The starting design was a 63-residue helical minibinder, modelled against a YbjN domain-containing protein from Propionibacterium freudenreichii.

Target sequence: MTLPGVTAERMQAAIVQVTEQVPAEVDGGWEVPAESNAVIRFEPPSDNGLLRVAVVSPVKIAQKDYPTVLMVFNEFNMKSTDATLYMTKVPRGTSWNVSADSFIMTADGLDEGQLIAAMRDAVDSLTKVVKMSPKTSAAWARKAD

Starting binder: DRWEELIKLVIINLRRDPNGRAEAQLLKKLLKSIRNGKPVPKKLLSKFPIVAEYIEKYLEKRR

Folding the sequences together gives this model.
């Protein structure tokens, strides 16, 4: 019983089936627009078989709010199994991008149904993150209350 | 309790980079699956020895 590897062609086909959009090829991966001006990015499996699906929100966290928002993210991340919230510093700035990612384990291969189901789960999880996401740094910080 | 607290700390520390975030997600997914009575996927765990170590400790504690 040998499951097929996840190739770039299978990735693109799965993305189209799951999102009903034709993805743009960006920096060795694929991107589709999401709601609230966010972008969902798909990365091909790494050497150890980790297929990454990520969302980047346009929301910027101000430096003064970072410690509080980090606590909010930590609380979410302790409960979440399918997505992880994190922040990355904006280059040459004092603010932080809000992102989330979800990983699909492909090291042993996936058939078509498995790949579609896993990708749909990842996309649904990240879409829920986008929908729950406050629109400002202060609104994110208020979730700590 | 104490074991749950240690698992939470491991998950927090593993999310510092993409590989660590992926392993933390895998650990959480497997713990949920095992609590729901599903078998341990030993072949998958051979690819993730840190995750495998914590799963093995969890199963020993439940016995």
């Amino acid at each position: 019983m040998t499951l097929p590897g996840v190739t770039a062609e299978r990735m693109q086909a799965a993305i189209v089936q799951v999102t009903e959009q034709v993805p743009a090829e960006v920096d060795g991966g694929w991107e589709v627009p999401a709601e609230s001006n966010a972008v969902i990015r798909f990365e091909p499996p790494s050497d150890n078989g980790l297929l990454r699906v990520a969302v980047v929100s346009p929301v910027k966290i101000a430096q003064k709010d970072y410690p509080t928002v980090l606590m909010v993210f930590n609380e979410f991340n302790m409960k979440s199994t399918d997505a992880t919230l994190y922040m990355t510093k904006v280059p040459r700035g004092t603010s932080w991008n809000v992102s989330a990612d979800s990983f699909i384990m492909t090291a042993d291969g996936l058939d078509e149904g498995q790949l579609i189901a896993a990708m749909r789960d990842a996309v649904d999880s990240l879409t829920k993150v986008v929908k729950m996401s406050p629109k400002t740094s202060a609104a994110w910080a208020r979730k700590a209350d | 309790d104490r074991w749950e607290e240690l698992i939470k700390l491991v998950i927090i520390n593993l999310r510092r980079d993409p590989n660590g975030r992926a392993e933390a997600q895998l650990l959480k997914k497997l713990l949920k699956s095992i609590r729901n009575g599903k078998p341990v996927p030993k072949k998958l765990l051979s690819k993730f020895p840190i995750v495998a170590e914590y799963i093995e400790k969890y199963l020993e504690k439940r016995r």

The binder's first helix laid K8 and I12 against target M78, while R15 hydrogen-bonded to target N74. Its second helix crossed the target's strands, where P18, A22 and L26 covered a hydrophobic patch formed by target L50, F103 and M105. On that helix, R21 formed a salt bridge with target D101, and Q25, K28 and K29 hydrogen-bonded to the target's backbone. Farther along the binder, K43, L44, K47 and F48 rested around target M105, A107 and D108.

All structures and effects here came from computing and comparing predicted complexes, with nothing measured. Each variant was built on the best design so far, the incumbent.

With R15E and F48Y in place, the binder was predicted to bind worse. Position 15 lost its hydrogen bond to target N74, loop position 48 left target L50 and M105, and the binder sat differently. Either the reversed charge or the added hydroxyl could have been responsible.

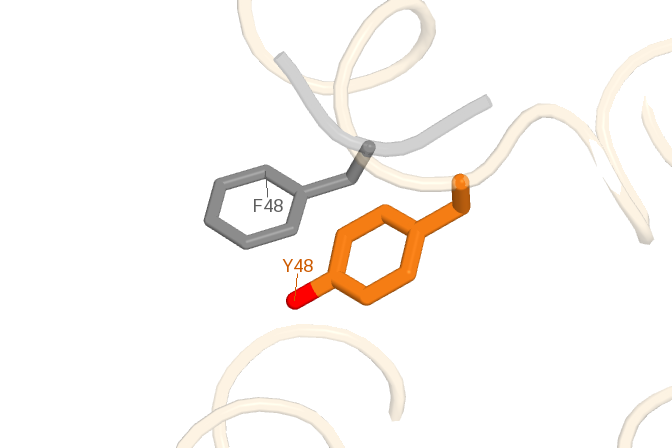
Binder swap F48Y, with the old binder laid onto the new pose, the old side chain gray and the new orange; target residues, blue in close-ups, are too distant to appear. Only one of the repeated predictions is pictured each time, with dashes for its possible hydrogen bonds; the text follows the consensus of the predictions, so the two can differ.

N19M with S46R came out stronger than the incumbent in the prediction, and both swaps were kept. On the second helix, N19 had only grazed target N48 and L50, whereas methionine settled against L50. Position 46 made no lasting contact in either form. The added hydrophobic contact was the likelier explanation, though neither swap was tested alone.

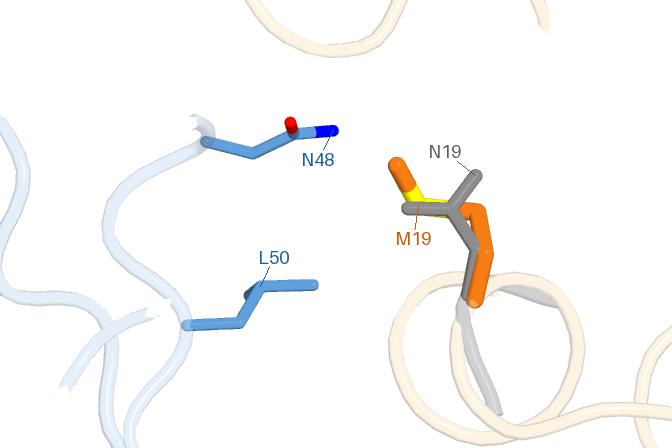
Binder swap N19M beside target N48 and L50.

When I11N and K47Y were applied, predicted binding fell sharply. Binder I11 had held no regular contact, while K47, on the third helix, had leaned on target A107. The variant could not be placed reliably, leaving no new contacts to interpret.

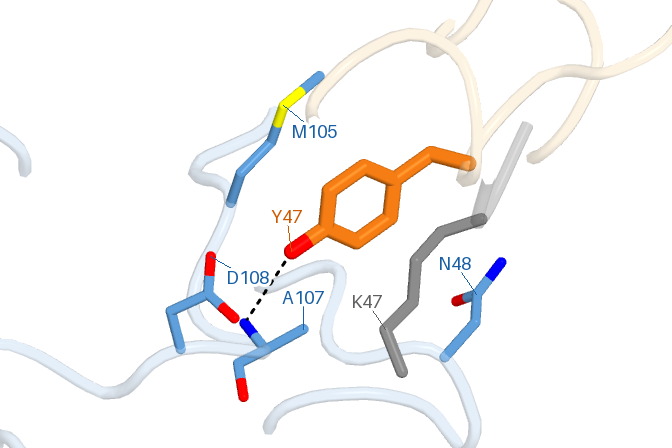
Binder swap K47Y near target M105, A107 and D108.

Carrying I12M and L26R, the binder was expected to bind far worse. I12 had rested on target M78, but methionine merely brushed it and N74. Binder R26 still reached target M105, yet binder K47 slipped off target A107, and F48 off target L50 and M105. A charge at the hydrophobic patch may have displaced them, although the pairing left the blame uncertain.

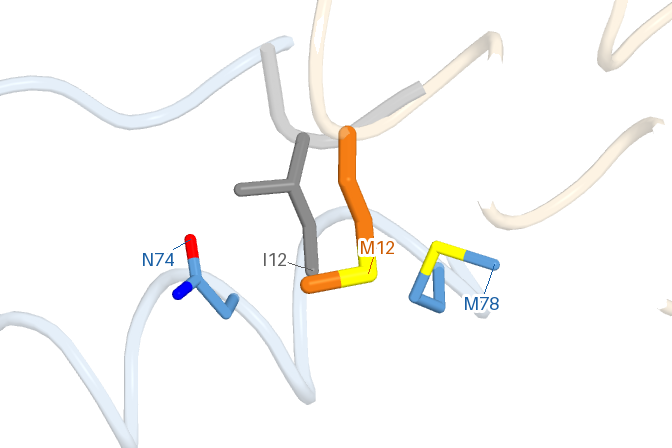
Binder swap I12M beside target N74 and M78.

Against the incumbent, R15A with R21A was computed to be far weaker, with no dependable placement. Binder R15 had touched target N74 and T84. R21 had lain across target T84, Y86 and F103 and paired with D101, despite the like charge of target R52 nearby. Alanine offered neither the reach nor the charge for such contacts.

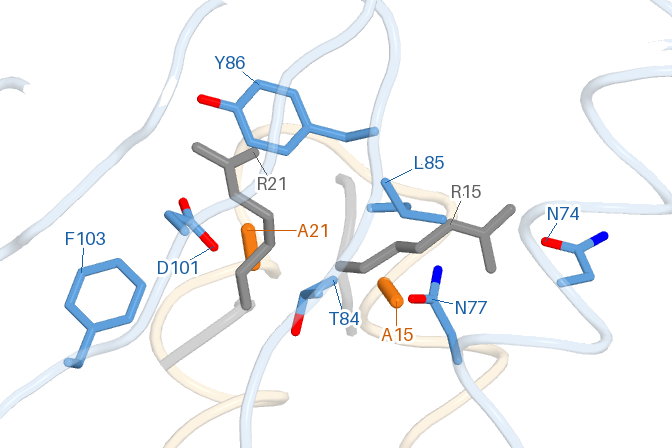
Binder swaps R15A and R21A among target N74, T84, Y86, D101 and F103.

When K47Y was applied alone, modelled binding again dropped steeply, and the binder's position was uncertain. This swap was therefore damaging without I11N. Lysine had lain against target A107, next to the acidic D108, in a loop that probably suited a flexible, positive side chain better than a bulky ring.

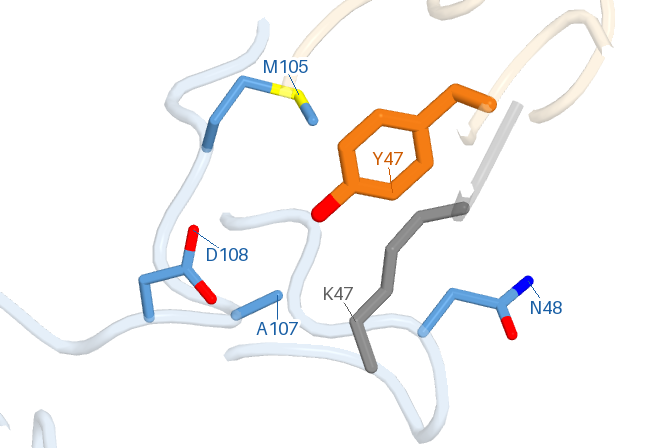
Binder swap K47Y with target N48, M105, A107 and D108.

With K8N in the first helix, the binder was predicted to bind worse. Lysine had lain along target M78, which asparagine scarcely reached. Lysine's long hydrocarbon stem can serve as a packing surface, and the short amide probably could not replace it.

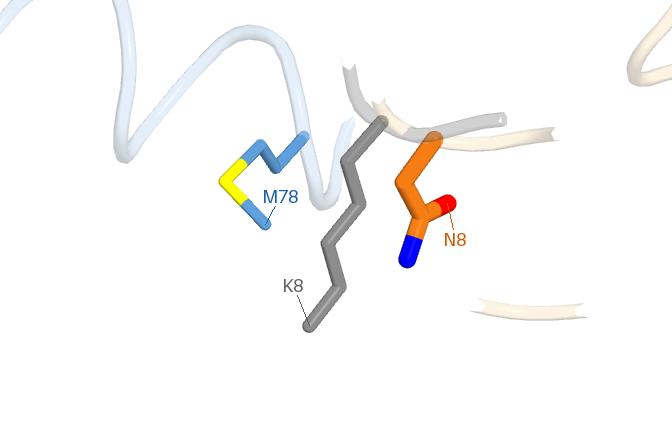
Binder swap K8N beside target M78.

A22M with F48V was far weaker than the incumbent in the prediction, and no trustworthy arrangement emerged. Binder A22 had nestled against target L50 and F103, and F48 had covered target L50 and M105. Methionine may have crowded the first site, valine may have underfilled the second, or both.

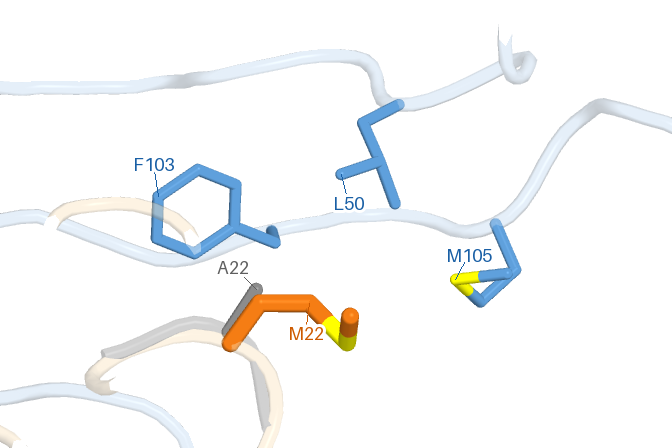
Binder swap A22M facing target L50, F103 and M105.

When L14Y was applied, computed binding went down. Neither residue touched the target consistently, but their first-helix neighbours rearranged: I11 gained target N77 and M78, I12 lost M78, and R15 traded target T84 for L70. The larger ring seemed to act indirectly, by shifting the helix.

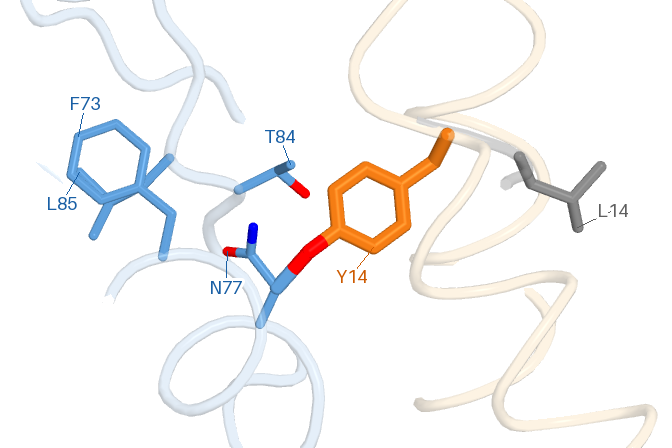
Binder swap L14Y near target F73, N77, T84 and L85.

With Q25W in the second helix, the binder was expected to bind worse. Glutamine had hydrogen-bonded to the backbone of target F103. Tryptophan pressed against target L50 and F103 instead, and binder K28 stopped resting on target S80. The extra hydrophobic surface apparently did not repay these losses.

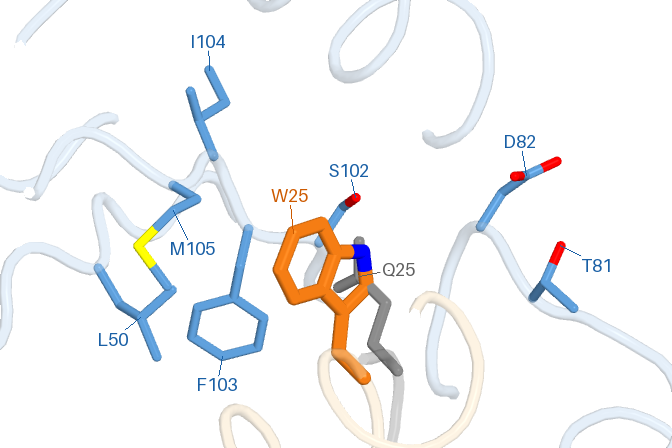
Binder swap Q25W among target L50, S102, F103 and M105.

Compared with the incumbent, I12G was modelled as weaker. Glycine had no side chain to set against target M78, and binder R15 lost its hydrogen bond to target N74. Glycine also tends to loosen helices, which could explain why the effect spread to the next turn.

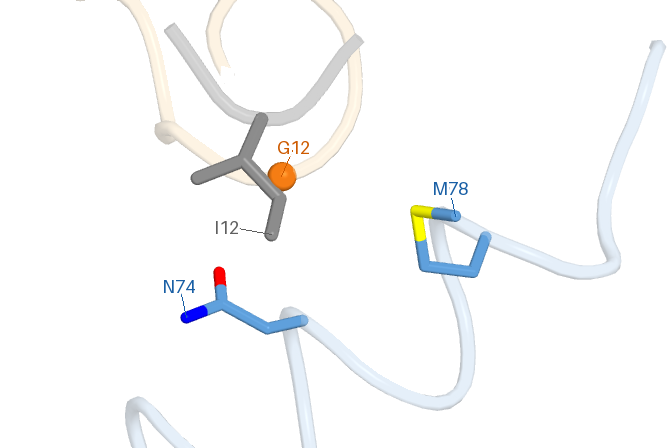
Binder swap I12G opposite target N74 and M78.

Once P18M and K28Q were introduced, predicted binding plunged, and the complex could not be modelled with confidence. Binder P18 had sat on target F103. K28 had hydrogen-bonded to the backbone of target N77 and S80 while lying along S80 and T81. A shorter, neutral glutamine may have served poorly there, but the two swaps could not be separated.

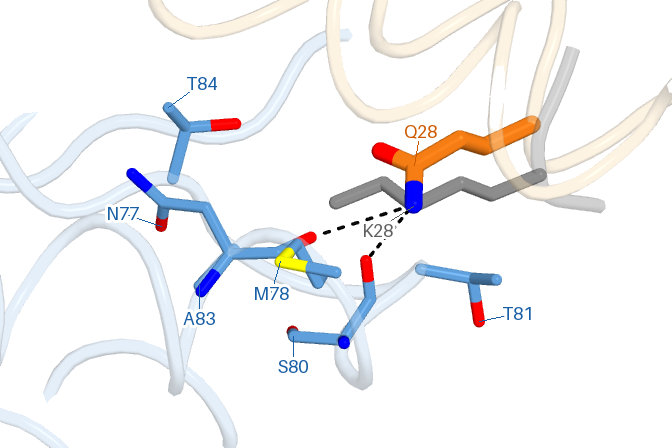
Binder swap K28Q near target N77, S80 and T81.

With R15Q in place, the binder was predicted to bind better, and this variant became the incumbent. Arginine had hydrogen-bonded to target N74 and touched T84; glutamine gave up that bond and lay against target N77 and T84. Binder I11 took over from I12 on target M78, while K28 eased off target S80. A smaller, neutral side chain perhaps let the first helix settle more comfortably. The earlier glutamate and alanine had each come with a second swap, so they offered no clean comparison.

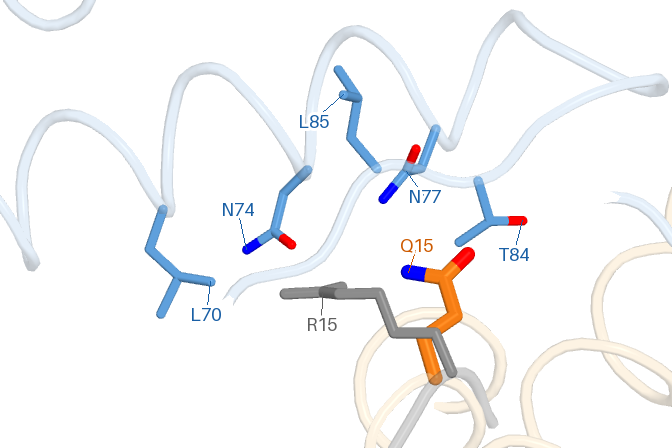
Binder swap R15Q among target N74, N77 and T84.

K8F with I12H was computed to be far weaker than the new incumbent. By now binder K8 had formed a salt bridge with target E75, which phenylalanine forfeited while staying on M78. Histidine hydrogen-bonded to target N74, where isoleucine had simply rested, and binder Q25 gained hydrogen bonds to target T84 and D101. The lost charge pair may have outweighed those gains, though histidine could also have been at fault.

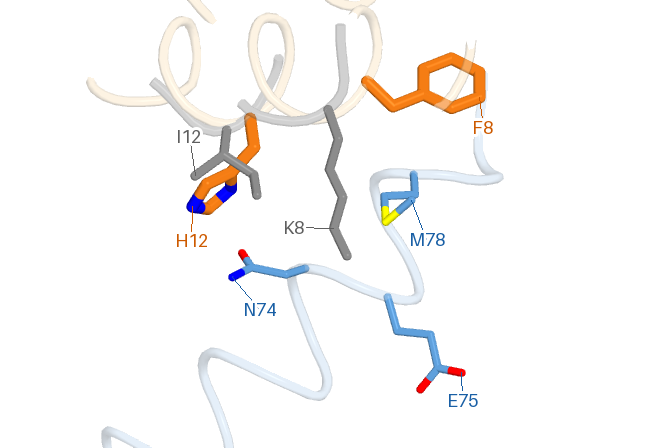
Binder swaps K8F and I12H beside target N74, E75 and M78.

When I11L and Q25Y were applied, expected binding fell a long way. Leucine stayed on target M78, and tyrosine preserved glutamine's packing and backbone hydrogen bond at target F103. Despite some new contacts elsewhere, binder A22 left target L50 and F48 left target M105. The bulkier residue at 25 may have lifted the binder off that patch, although leucine's share was unknown.

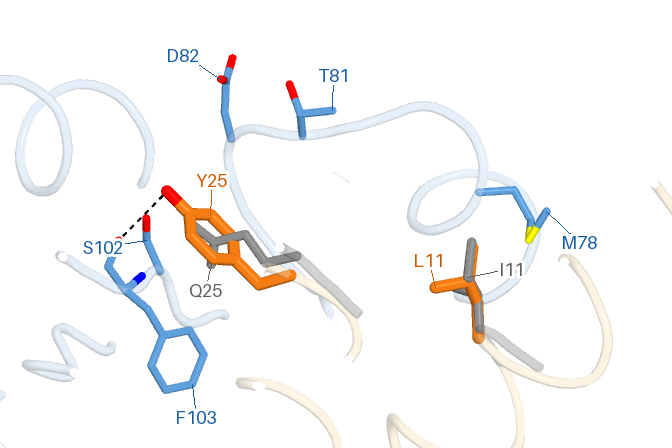
Binder swaps I11L and Q25Y with target M78, T81, D82 and F103.

With I11N alone, the binder was predicted to bind far worse. Isoleucine had covered target M78, whereas asparagine turned to N77 and binder I7 moved onto M78. Binder I12 and Q15 lost target N74 and T84 respectively, though Q25 gained hydrogen bonds. A polar amide was probably a poor partner for methionine, unsettling the first helix.

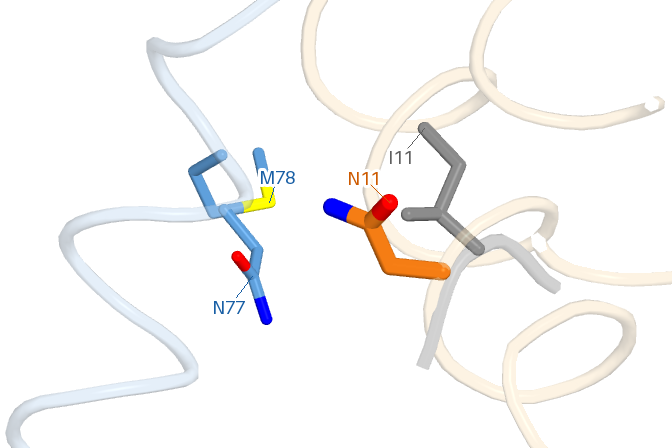
Binder swap I11N beside target N77 and M78.

Set against the incumbent, K8R with P18A was modelled as stronger, and both swaps were carried forward. Arginine kept lysine's salt bridge to target E75 and its contact with M78, while alanine only skimmed target F103, where proline had rested. These contacts did not explain the gain, and neither swap could be credited separately.

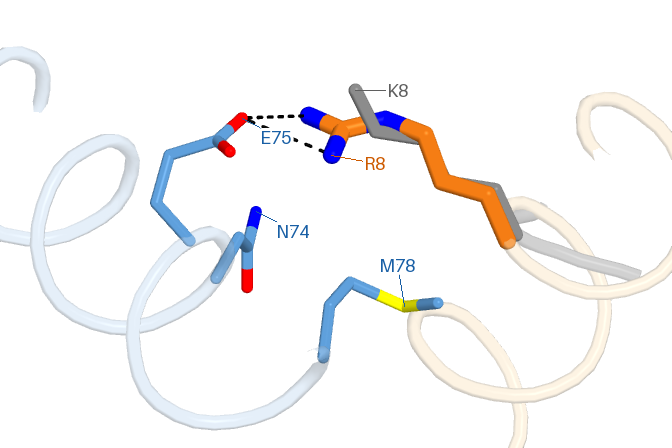
Binder swap K8R beside target N74, E75 and M78.

When D1M and I11N were applied, computed binding dropped sharply. Position 1 had no consistent contact before or after. Asparagine remained on target M78 this time, but binder R8 lost its salt bridge to target E75, I12 left target N74 and Q15 left target N77. New hydrogen bonds from Q15 and Q25 apparently did not compensate. Given its earlier result alone, I11N was the likelier cause.

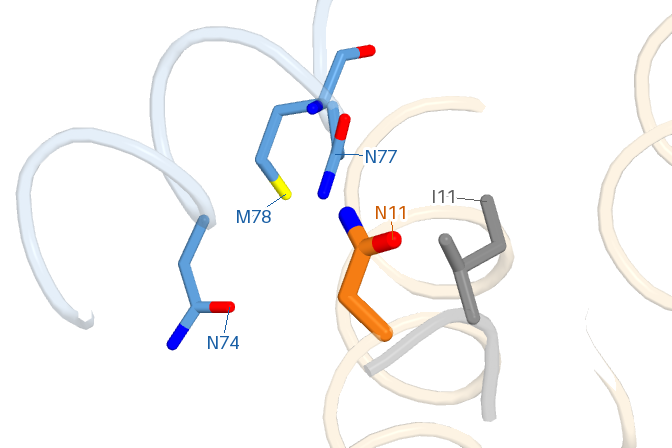
Binder swap I11N among target N74, N77 and M78.

The best design combined K8R, R15Q, P18A, N19M and S46R. It was predicted to bind far better than the start, with a confidently modelled interface.

Final binder: DRWEELIRLVIINLQRDAMGRAEAQLLKKLLKSIRNGKPVPKKLLRKFPIVAEYIEKYLEKRR

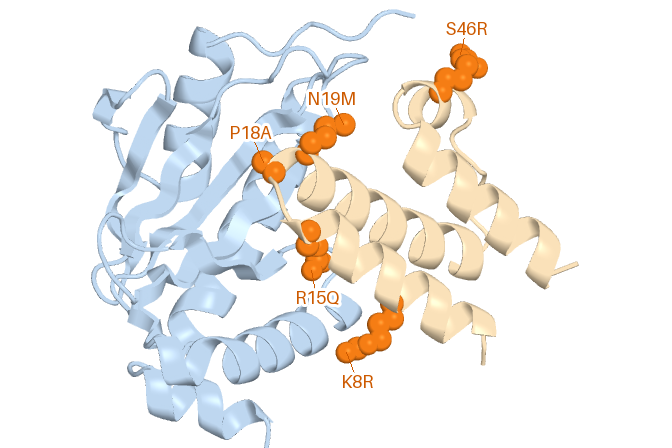
The final complex, with the target pale blue, the binder pale orange and the side chains that differ from the start as orange spheres.

Along the target's helix, the predictions favored a long, positive residue at binder position 8 for target E75 and M78, a hydrophobic residue at 11 for M78, isoleucine at 12, and glutamine at 15 against target N77 and T84. Across the strands, the favored design retained binder R21 opposite target D101 and Q25 on the backbone of target F103, with A22, L26 and F48 covering the hydrophobic patch. Binder lysines lined the edges: K28 bonded to the target's backbone, while K29 and K47 paired with target D82 and D108.

The clearest things to avoid, each isolated in a prediction, were asparagine at 8 or 11, glycine at 12, tryptophan at 25, and tyrosine at 14 or 47. Paired swaps more tentatively discouraged shortening R21, enlarging A22, putting a charge at 26, or replacing K28 or F48.